Sequence variants of a nanobody against a bacterial DUF1801 domain-containing protein

Target, a bacterial DUF1801 domain-containing protein: MQWEAITLEALYDKILAAEEQMQGELWRFWQLIQIFPEKWQQTPYGKHGGGFWVVAVVGKNIIWYNDIEEGFNLSSYEQYGSFRDYWCNQDELAEPVQALLTEIKMGGGGFGQAGPPQNMYA

Starting nanobody binder, numbered sequentially along the chain: EVQLVESGGGVVQPGGSLRLSCAASGFLISSYSMYWYRQAAGIERELIATIARKGNIVYVDSVKGRFTISRDNSENTMYLQMNSLRAEDTGLYYCARDKGDRPRELYWGQGTLVTVSS

In silico complex, binder last:
């Protein structure tokens, strides 16, 4: 029995270290998207430690820590509190935060920019 | 060039044991997380055991207590000792190494077949 789930305290040490790598817009973006860490369910690998810590939620995207592989990962979810896609990336937190920021800046397109009086198909 | 070669598969009766080997070349096995996956017919590959480069060892519940992952860095080889084998353990067993890519990609071996039948 060699492995134990990461404690919240140890997770915060990793978050703090990663924040030192963030500056400017990236740091501000991280401040906006972060949540107080929550354990979300993931089957079957999340059951080993009672879930995985989720540290950010942006729309249908989450940033979570894989404490088996010791890295931050980005997944989508369908229902708040659980997710299916298990990834084994060993990235520091800044990597998925930057990936999300880049995705929003490059692929987001117009939001509420056109059609002043008519949102006719909502 | 990264290569992974599995061996040690075979036919065994329920309750029996097998030891799988994954010989690595082109990299130091101590420098990467290494994995065992298996694939039963009609099912996607399933991660069953991990030995992370930092020494964390994790198993899925279905093999915990029966399988043991280890590595011998001097032989650059990873092992999977499988005890108390059951019919549901039948499948193709792969070792894998992380490429470090995003999205995640792995280097795979060719697989070694384990058949548990009475």
């Amino acid at each position: 029995m060699q492995w134990e789930a990461i404690t919240l305290e140890a997770l915060y040490d990793k978050i703090l270290a990663a924040e030192e790598q963030m500056q400017g817009e990236l740091w501000r973006f991280w401040q906006l998207i972060q949540i107080f860490p929550e354990k979300w369910q993931q089957t079957p690998y999340g059951k080993h430690g009672g879930g995985f810590w989720v540290v950010a939620v942006v729309g249908k995207n989450i940033i979570w820590y894989n404490d088996i592989e010791e890295g931050f990962n980005l997944s989508s979810y369908e229902q708040y509190g659980s997710f299916r896609d298990y990834w084994c990336n060993q990235d520091e937190l800044a990597e998925p935060v930057q990936a999300l920021l880049t995705e929003i800046k490059m692929g987001g397109g117009g939001f509420g920019q056109a059609g002043p009086p008519q949102n006719m198909y909502a | 060039e990264v290569q992974l070669v599995e061996s040690g598969g075979g036919v065994v009766q329920p309750g029996g044991s097998l030891r799988l080997s994954c010989a690595a070349s082109g990299f130091l096995i101590s420098s990467y997380s290494m994995y065992w996956y298996r694939q039963a017919a009609g099912i996607e590959r399933e991660l069953i055991a991990t030995i992370a480069r930092k020494g964390n060892i994790v198993y899925v519940d279905s093999v915990k207590g029966r399988f043991t992952i280890s590595r011998d860095n001097s032989e650059n080889t990873m092992y999977l000792q499988m005890n108390s084998l059951r019919a549901e353990d039948t499948g193709l067993y792969y070792c894998a190494r992380d490429k470090g890519d995003r999205p995640r990609e792995l280097y795979w071996g060719q697989g070694t077949l384990v058949t548990v039948s009475s």

All structures and effects on binding are computed predictions, untested by experiment.

Trial 1. R102W in the binder's CDR3 is likely a setback relative to the starting design. Arg102 only grazes target Leu74, yet with tryptophan in its place the nanobody cannot be positioned reliably on the target. So slight a contact does not explain the result, and the starting design remains the running best.

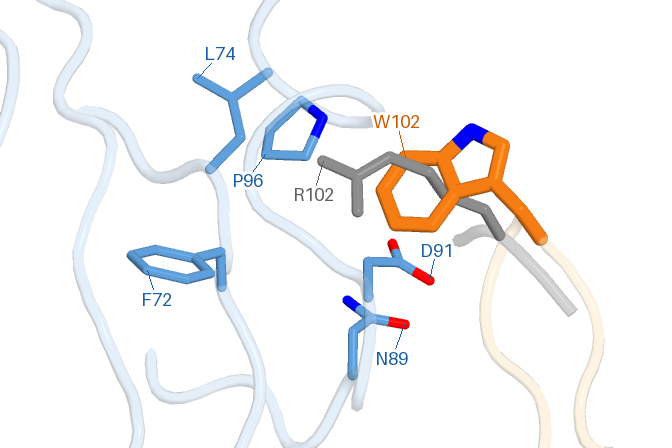
R102W overlaid on the earlier pose, with the old side chain in gray, the new one in orange and target residues, including Phe72, Leu74 and Asn89, in blue. Only one of the repeated predictions is pictured each time, with dashes for its possible hydrogen bonds; the text goes by what most predictions agree on, which may be fewer bonds.

Trial 2. D101E in CDR3 seems, in the model, to help binding. Asp101 has no stable contact with the target, whereas Glu101, which carries the same charge on a longer side chain, just reaches target Trp87. This marginal contact is thin grounds for the gain. The variant becomes the running best.

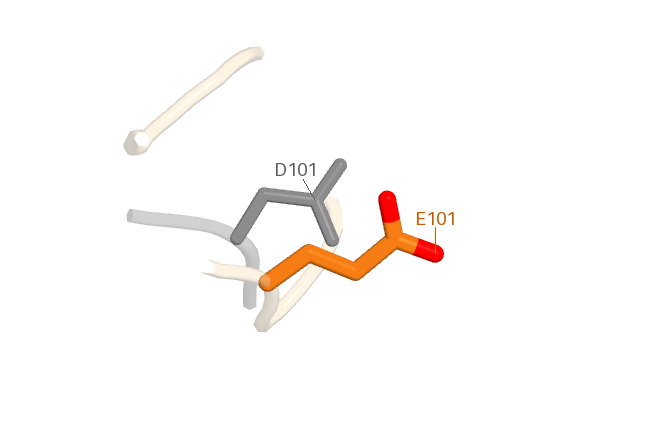
D101E with the earlier binder overlaid on the new pose and no target residue near enough to be drawn.

Trial 3. In predicted binding, the N56L variant is severely impaired. Asn56 in CDR2 rests against target Trp3 and hydrogen-bonds to target Glu70 and the backbone of Ile68. Leucine is similar in size, but its side chain cannot form these bonds, which may be why no dependable binding mode emerges. Asn56 is retained.

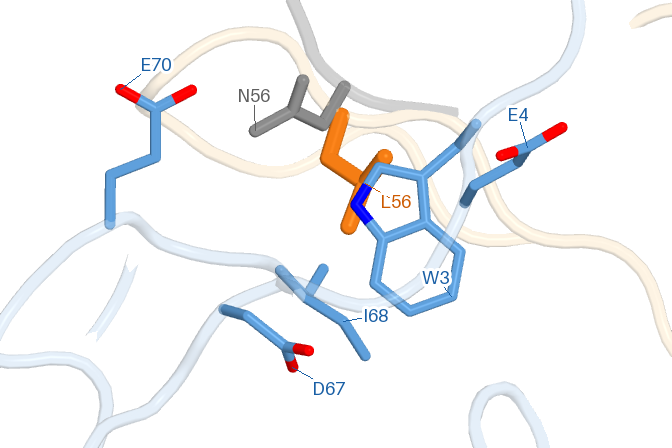
N56L overlaid on the earlier pose, near target Trp3, Ile68 and Glu70.

Trial 4. With V58L in the binder, computed binding is worsened. Val58 in CDR2 sits against a largely nonpolar patch formed by target Trp3, His48 and Ile68, and Leu58 meets the same residues. The short, β-branched valine presumably matches the shape of this patch better. The running best is unchanged.

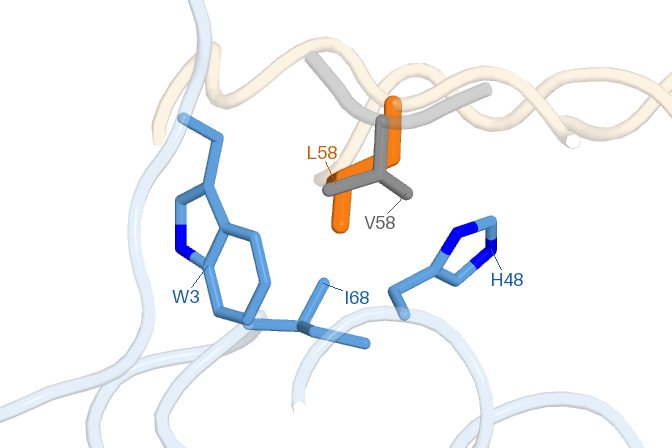
V58L with target Trp3, His48 and Ile68.

Trial 5. R104N in CDR3 is likely a large improvement. Arg104 hydrogen-bonds to target Tyr45 and lies against Tyr45 and Tyr86. Asn104 instead bonds to target Asp85 and to the backbone of Arg84 and Tyr86. Alongside it, binder Pro103 settles against target Asp85 and Trp87, while binder Arg102 gives up its packing against Trp87. The short amide, able both to donate and to accept hydrogen bonds, appears well suited to the main chain of this target loop. R104N is carried forward.

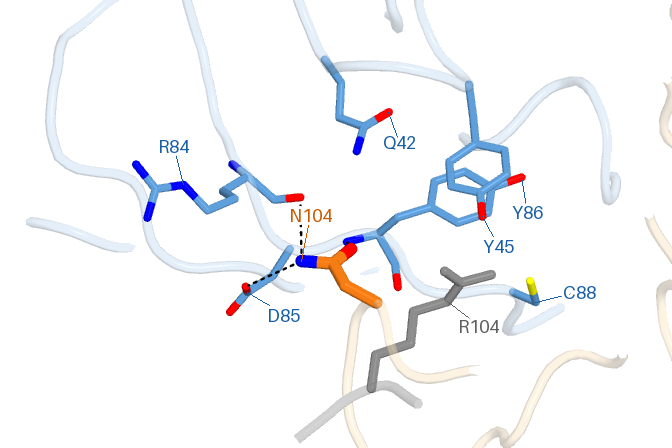
R104N with target Tyr45, Arg84, Asp85 and Tyr86.

Trial 6. L28T in CDR1, combined with the reversion E101D in CDR3, appears to help predicted binding. Neither leucine nor threonine at position 28 engages the target consistently, and both acids at position 101 only brush target Trp87. The contacts do not account for the gain, and neither mutation is isolated in this background. Both enter the running best.

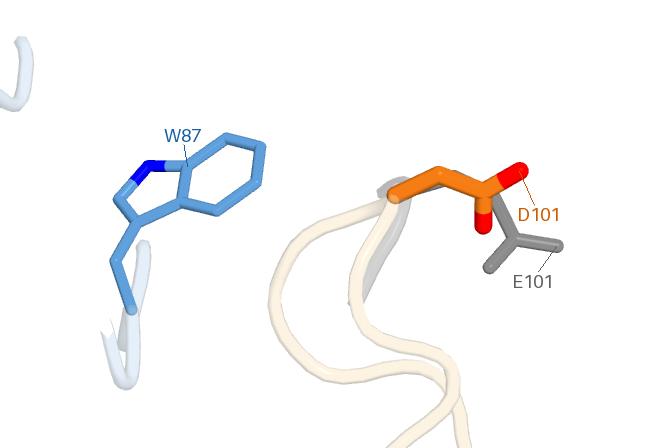
E101D with target Trp87.

Trial 7. Modeled binding of the R102K variant is essentially unchanged. Arginine and lysine both give this CDR3 position a long, positively charged side chain, and each makes only glancing contact with target Trp87. A conservative exchange at the edge of the interface seems to matter little. The running best keeps Arg102.

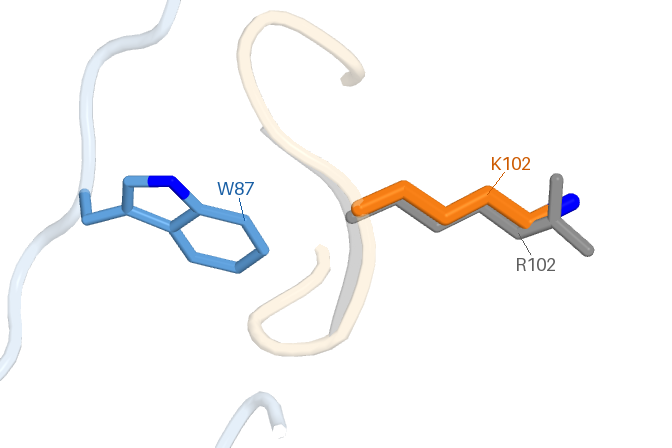
R102K with target Trp87.

Trial 8. With S33R in the binder, predicted binding is greatly worsened. Ser33 in CDR1 hydrogen-bonds to target Glu69, whereas the arginine variant yields no convincing complex. Although arginine could in principle pair with glutamate, it is probably too long for a gap that a serine hydroxyl already spans. The mutation is dropped.

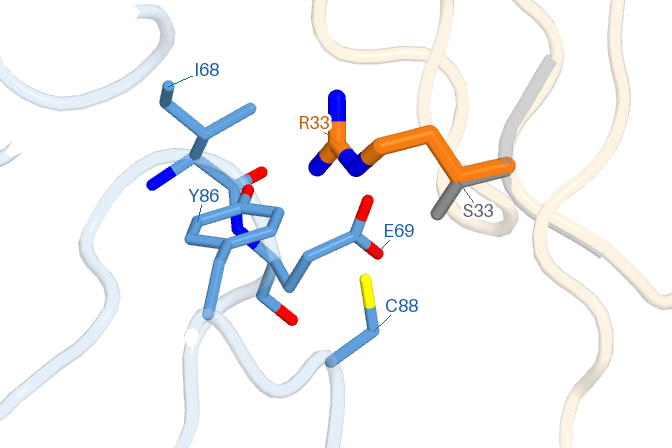
S33R overlaid on the earlier pose, near target Ile68, Glu69, Tyr86 and Cys88.

Trial 9. A52Y in CDR2 is likely a major setback. The methyl group of Ala52 lies directly against target Ile68, and with tyrosine here the nanobody's placement becomes uncertain. Such a close approach probably leaves no room for an aromatic ring. Ala52 stays in the running best.

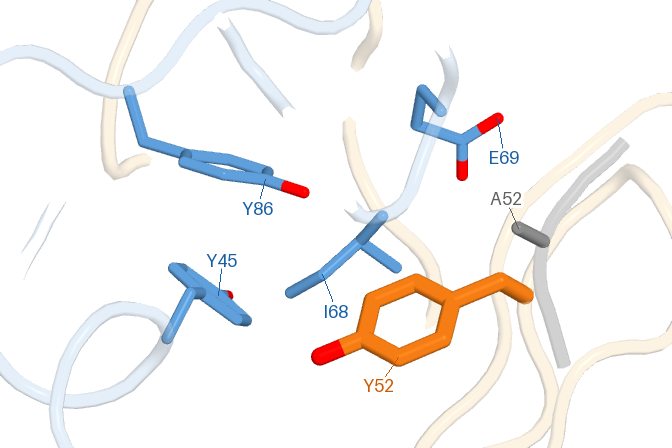
A52Y with target Tyr45, Ile68, Glu69 and Tyr86.

Trial 10. N56T in CDR2 together with D101K in CDR3 seems to hurt modeled binding. Thr56 keeps the contact with target Trp3 but lacks the hydrogen bonds that asparagine makes to Glu70 and the Ile68 backbone. Lys101, like aspartate, only skims target Trp87. The missing bonds are a plausible cause, in line with N56L, although the charge reversal may also contribute. Neither mutation is kept.

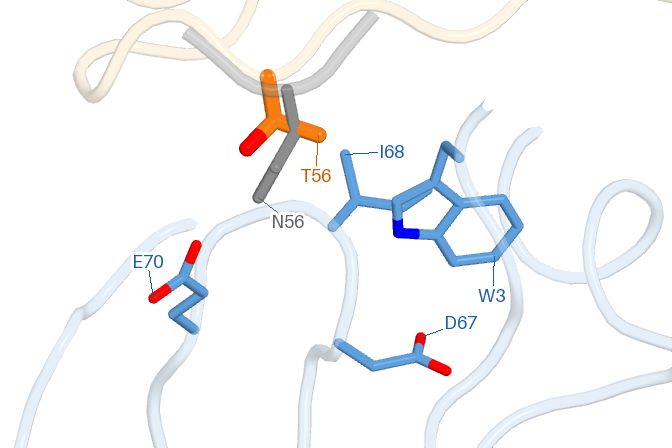
N56T with target Trp3, Asp67, Ile68 and Glu70.

Trial 11. The CDR3 variant carrying P103L and L106H is strongly impaired in predicted binding. Pro103 fits against target Asp85 and Trp87, whereas Leu103 retains only a faint contact with Trp87. His106 loses the light touch of Leu106 on target Tyr45. Binder Asn104 now leans on Trp87 but forfeits its bonds to target Asp85 and the Arg84 backbone. The rigid proline may hold the loop in shape for those bonds, though the effects of the two mutations cannot be separated. Both are discarded.

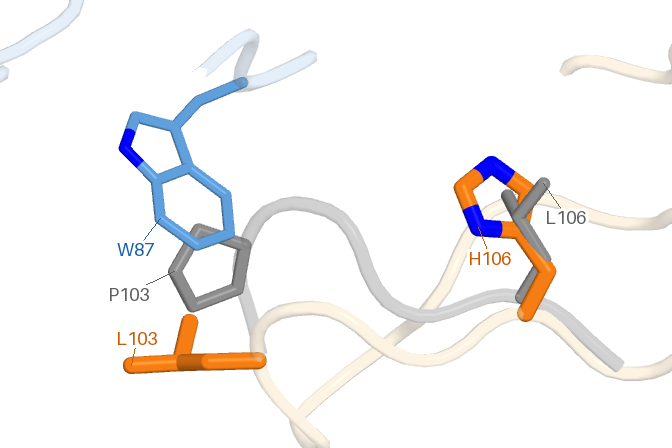
P103L and L106H near target Trp87, with the earlier binder overlaid on the new pose.

Trial 12. With K54G in the binder, binding is expected to worsen. Lys54 in CDR2 runs along target Glu70 and Gln90 and forms a salt bridge with Glu70. Glycine leaves only a trace of contact with Gln90. The loss of charge pairing and packing probably accounts for the decline, and Lys54 is retained.

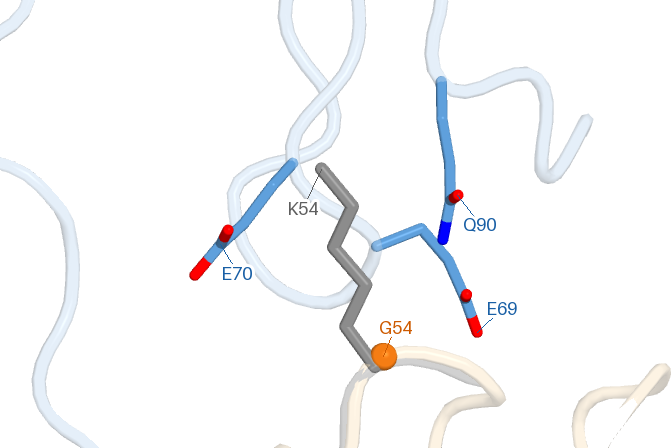
K54G with target Glu69, Glu70 and Gln90.

Trial 13. Y35E in CDR1 with I57W in CDR2 is likely a large setback. Glu35 preserves the packing of Tyr35 against target Tyr45 and adds a hydrogen bond to it. Trp57 trades the snug contact of Ile57 with target Met1 for weak contacts with Met1 and Trp3. Binder Arg53 also gains a salt bridge to target Glu69. The cost of partly burying a carboxylate, or of accommodating an indole, may outweigh the new polar contacts, but neither mutation is tested alone. The running best stands.

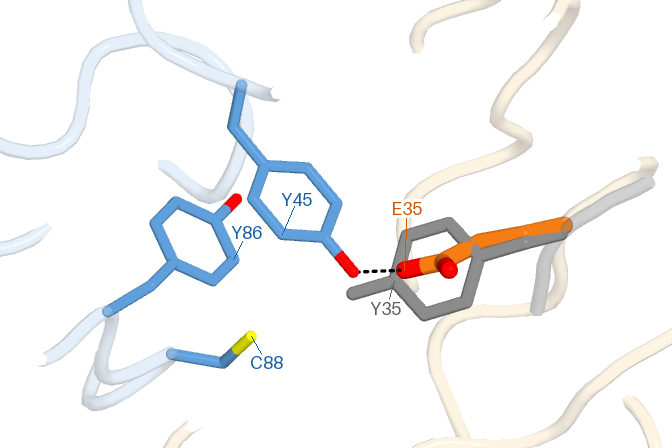
Y35E with target Tyr45, Tyr86 and Cys88.

Trial 14. V58F in CDR2 seems to hurt computed binding considerably. Phe58 meets target Trp3, His48 and Ile68, just as valine does, so the contact partners alone do not explain the loss. The penalty exceeds that of leucine in its own trial, which suggests that added bulk fits this patch poorly. Val58 is kept.

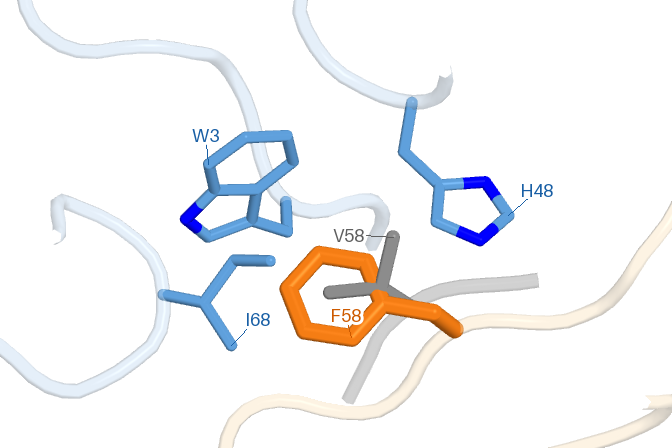
V58F with target Trp3, His48 and Ile68.

Trial 15. Predicted binding of the A52W variant is severely impaired. Where Ala52 tucks against target Ile68, tryptophan gives no reliable arrangement of the two proteins. Together with A52Y, this points to a tight space beside CDR2 that excludes large rings. The mutation is not carried forward.

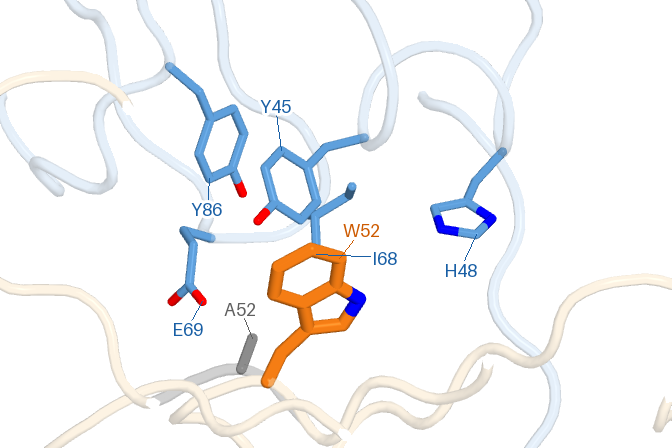
A52W with target Tyr45, His48, Ile68, Glu69 and Tyr86.

Trial 16. With I57V in the binder, modeled binding holds about steady. Ile57 in CDR2 rests on target Met1, while the shorter valine lightly touches Met1 and Trp3. Close packing against the first residue of the target chain therefore seems to contribute little. The running best keeps Ile57.

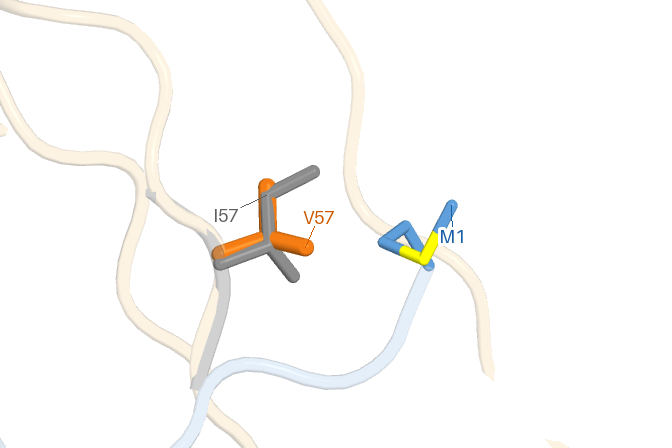
I57V with target Met1.

Trial 17. V58W in CDR2 with L106F in CDR3 is likely a major setback. Trp58 still lies against target Trp3 and His48 but loses valine's contact with Ile68. Phe106, like leucine, scarcely reaches target Tyr45, and binder Asn104 loses its hydrogen bond to target Asp85. Crowding at position 58 would agree with V58L and V58F, although a contribution from L106F cannot be excluded. Neither mutation is adopted.

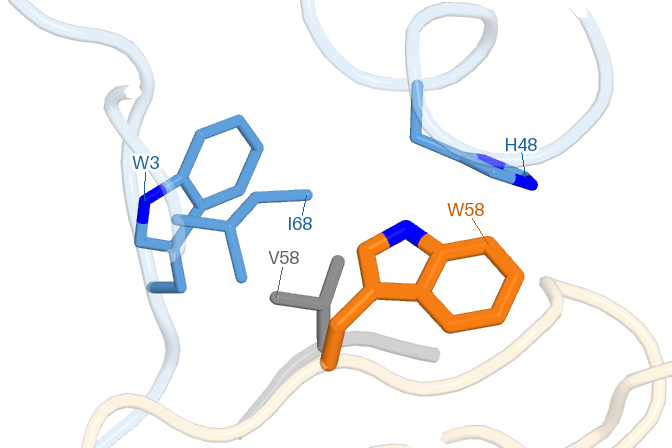
V58W with target Trp3, His48 and Ile68.

Trial 18. D101P in CDR3 appears to hurt predicted binding. Pro101 makes the same marginal contact with target Trp87 as aspartate, and binder Arg53 gains a salt bridge to target Glu69. These contacts offer no reason for the decline, though proline may constrain the loop backbone unfavorably here. Asp101 is retained.

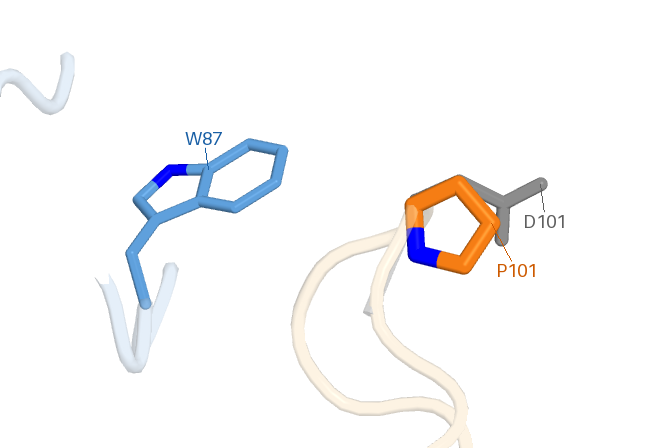
D101P with target Trp87.

The best design overall is that of trial 6. It differs from the start by L28T and R104N, position 101 having returned to aspartate. Its interface is modeled with confidence, and it is predicted to bind far better than the starting nanobody.

Final sequence: EVQLVESGGGVVQPGGSLRLSCAASGFTISSYSMYWYRQAAGIERELIATIARKGNIVYVDSVKGRFTISRDNSENTMYLQMNSLRAEDTGLYYCARDKGDRPNELYWGQGTLVTVSS

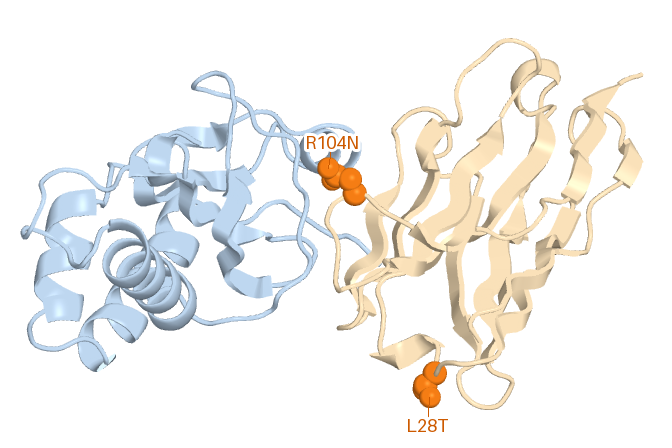
The whole final complex, with the target in pale blue, the binder in pale orange and the side chains changed by L28T and R104N as orange spheres.

The predictions favor a binder whose CDR2 combines compact nonpolar side chains with well-placed polar ones. Ala52 suits the close approach to target Ile68, and Val58 suits the patch of target Trp3, His48 and Ile68. Around target Glu70, the preference is for a hydrogen-bonding amide at binder position 56 and a positively charged lysine at 54, while the small hydroxyl of Ser33 in CDR1 serves target Glu69. In CDR3, the clearest gain comes from a short amide at position 104 that bonds to the target loop from Arg84 to Tyr86, with binder Pro103 seated against target Asp85 and Trp87. Binder Tyr35, Tyr37 and Leu47 meet target Tyr45, and binder Arg53 bonds to target Glu69 and Gln90, although none of these is varied alone.

The predictions disfavor added bulk at binder positions 33, 52 and 58, and removal of the polar contacts at 54 and 56. They tolerate conservative exchanges at 57 and 102, but not tryptophan at 102 or proline at 101, even though those two positions hardly touch the target.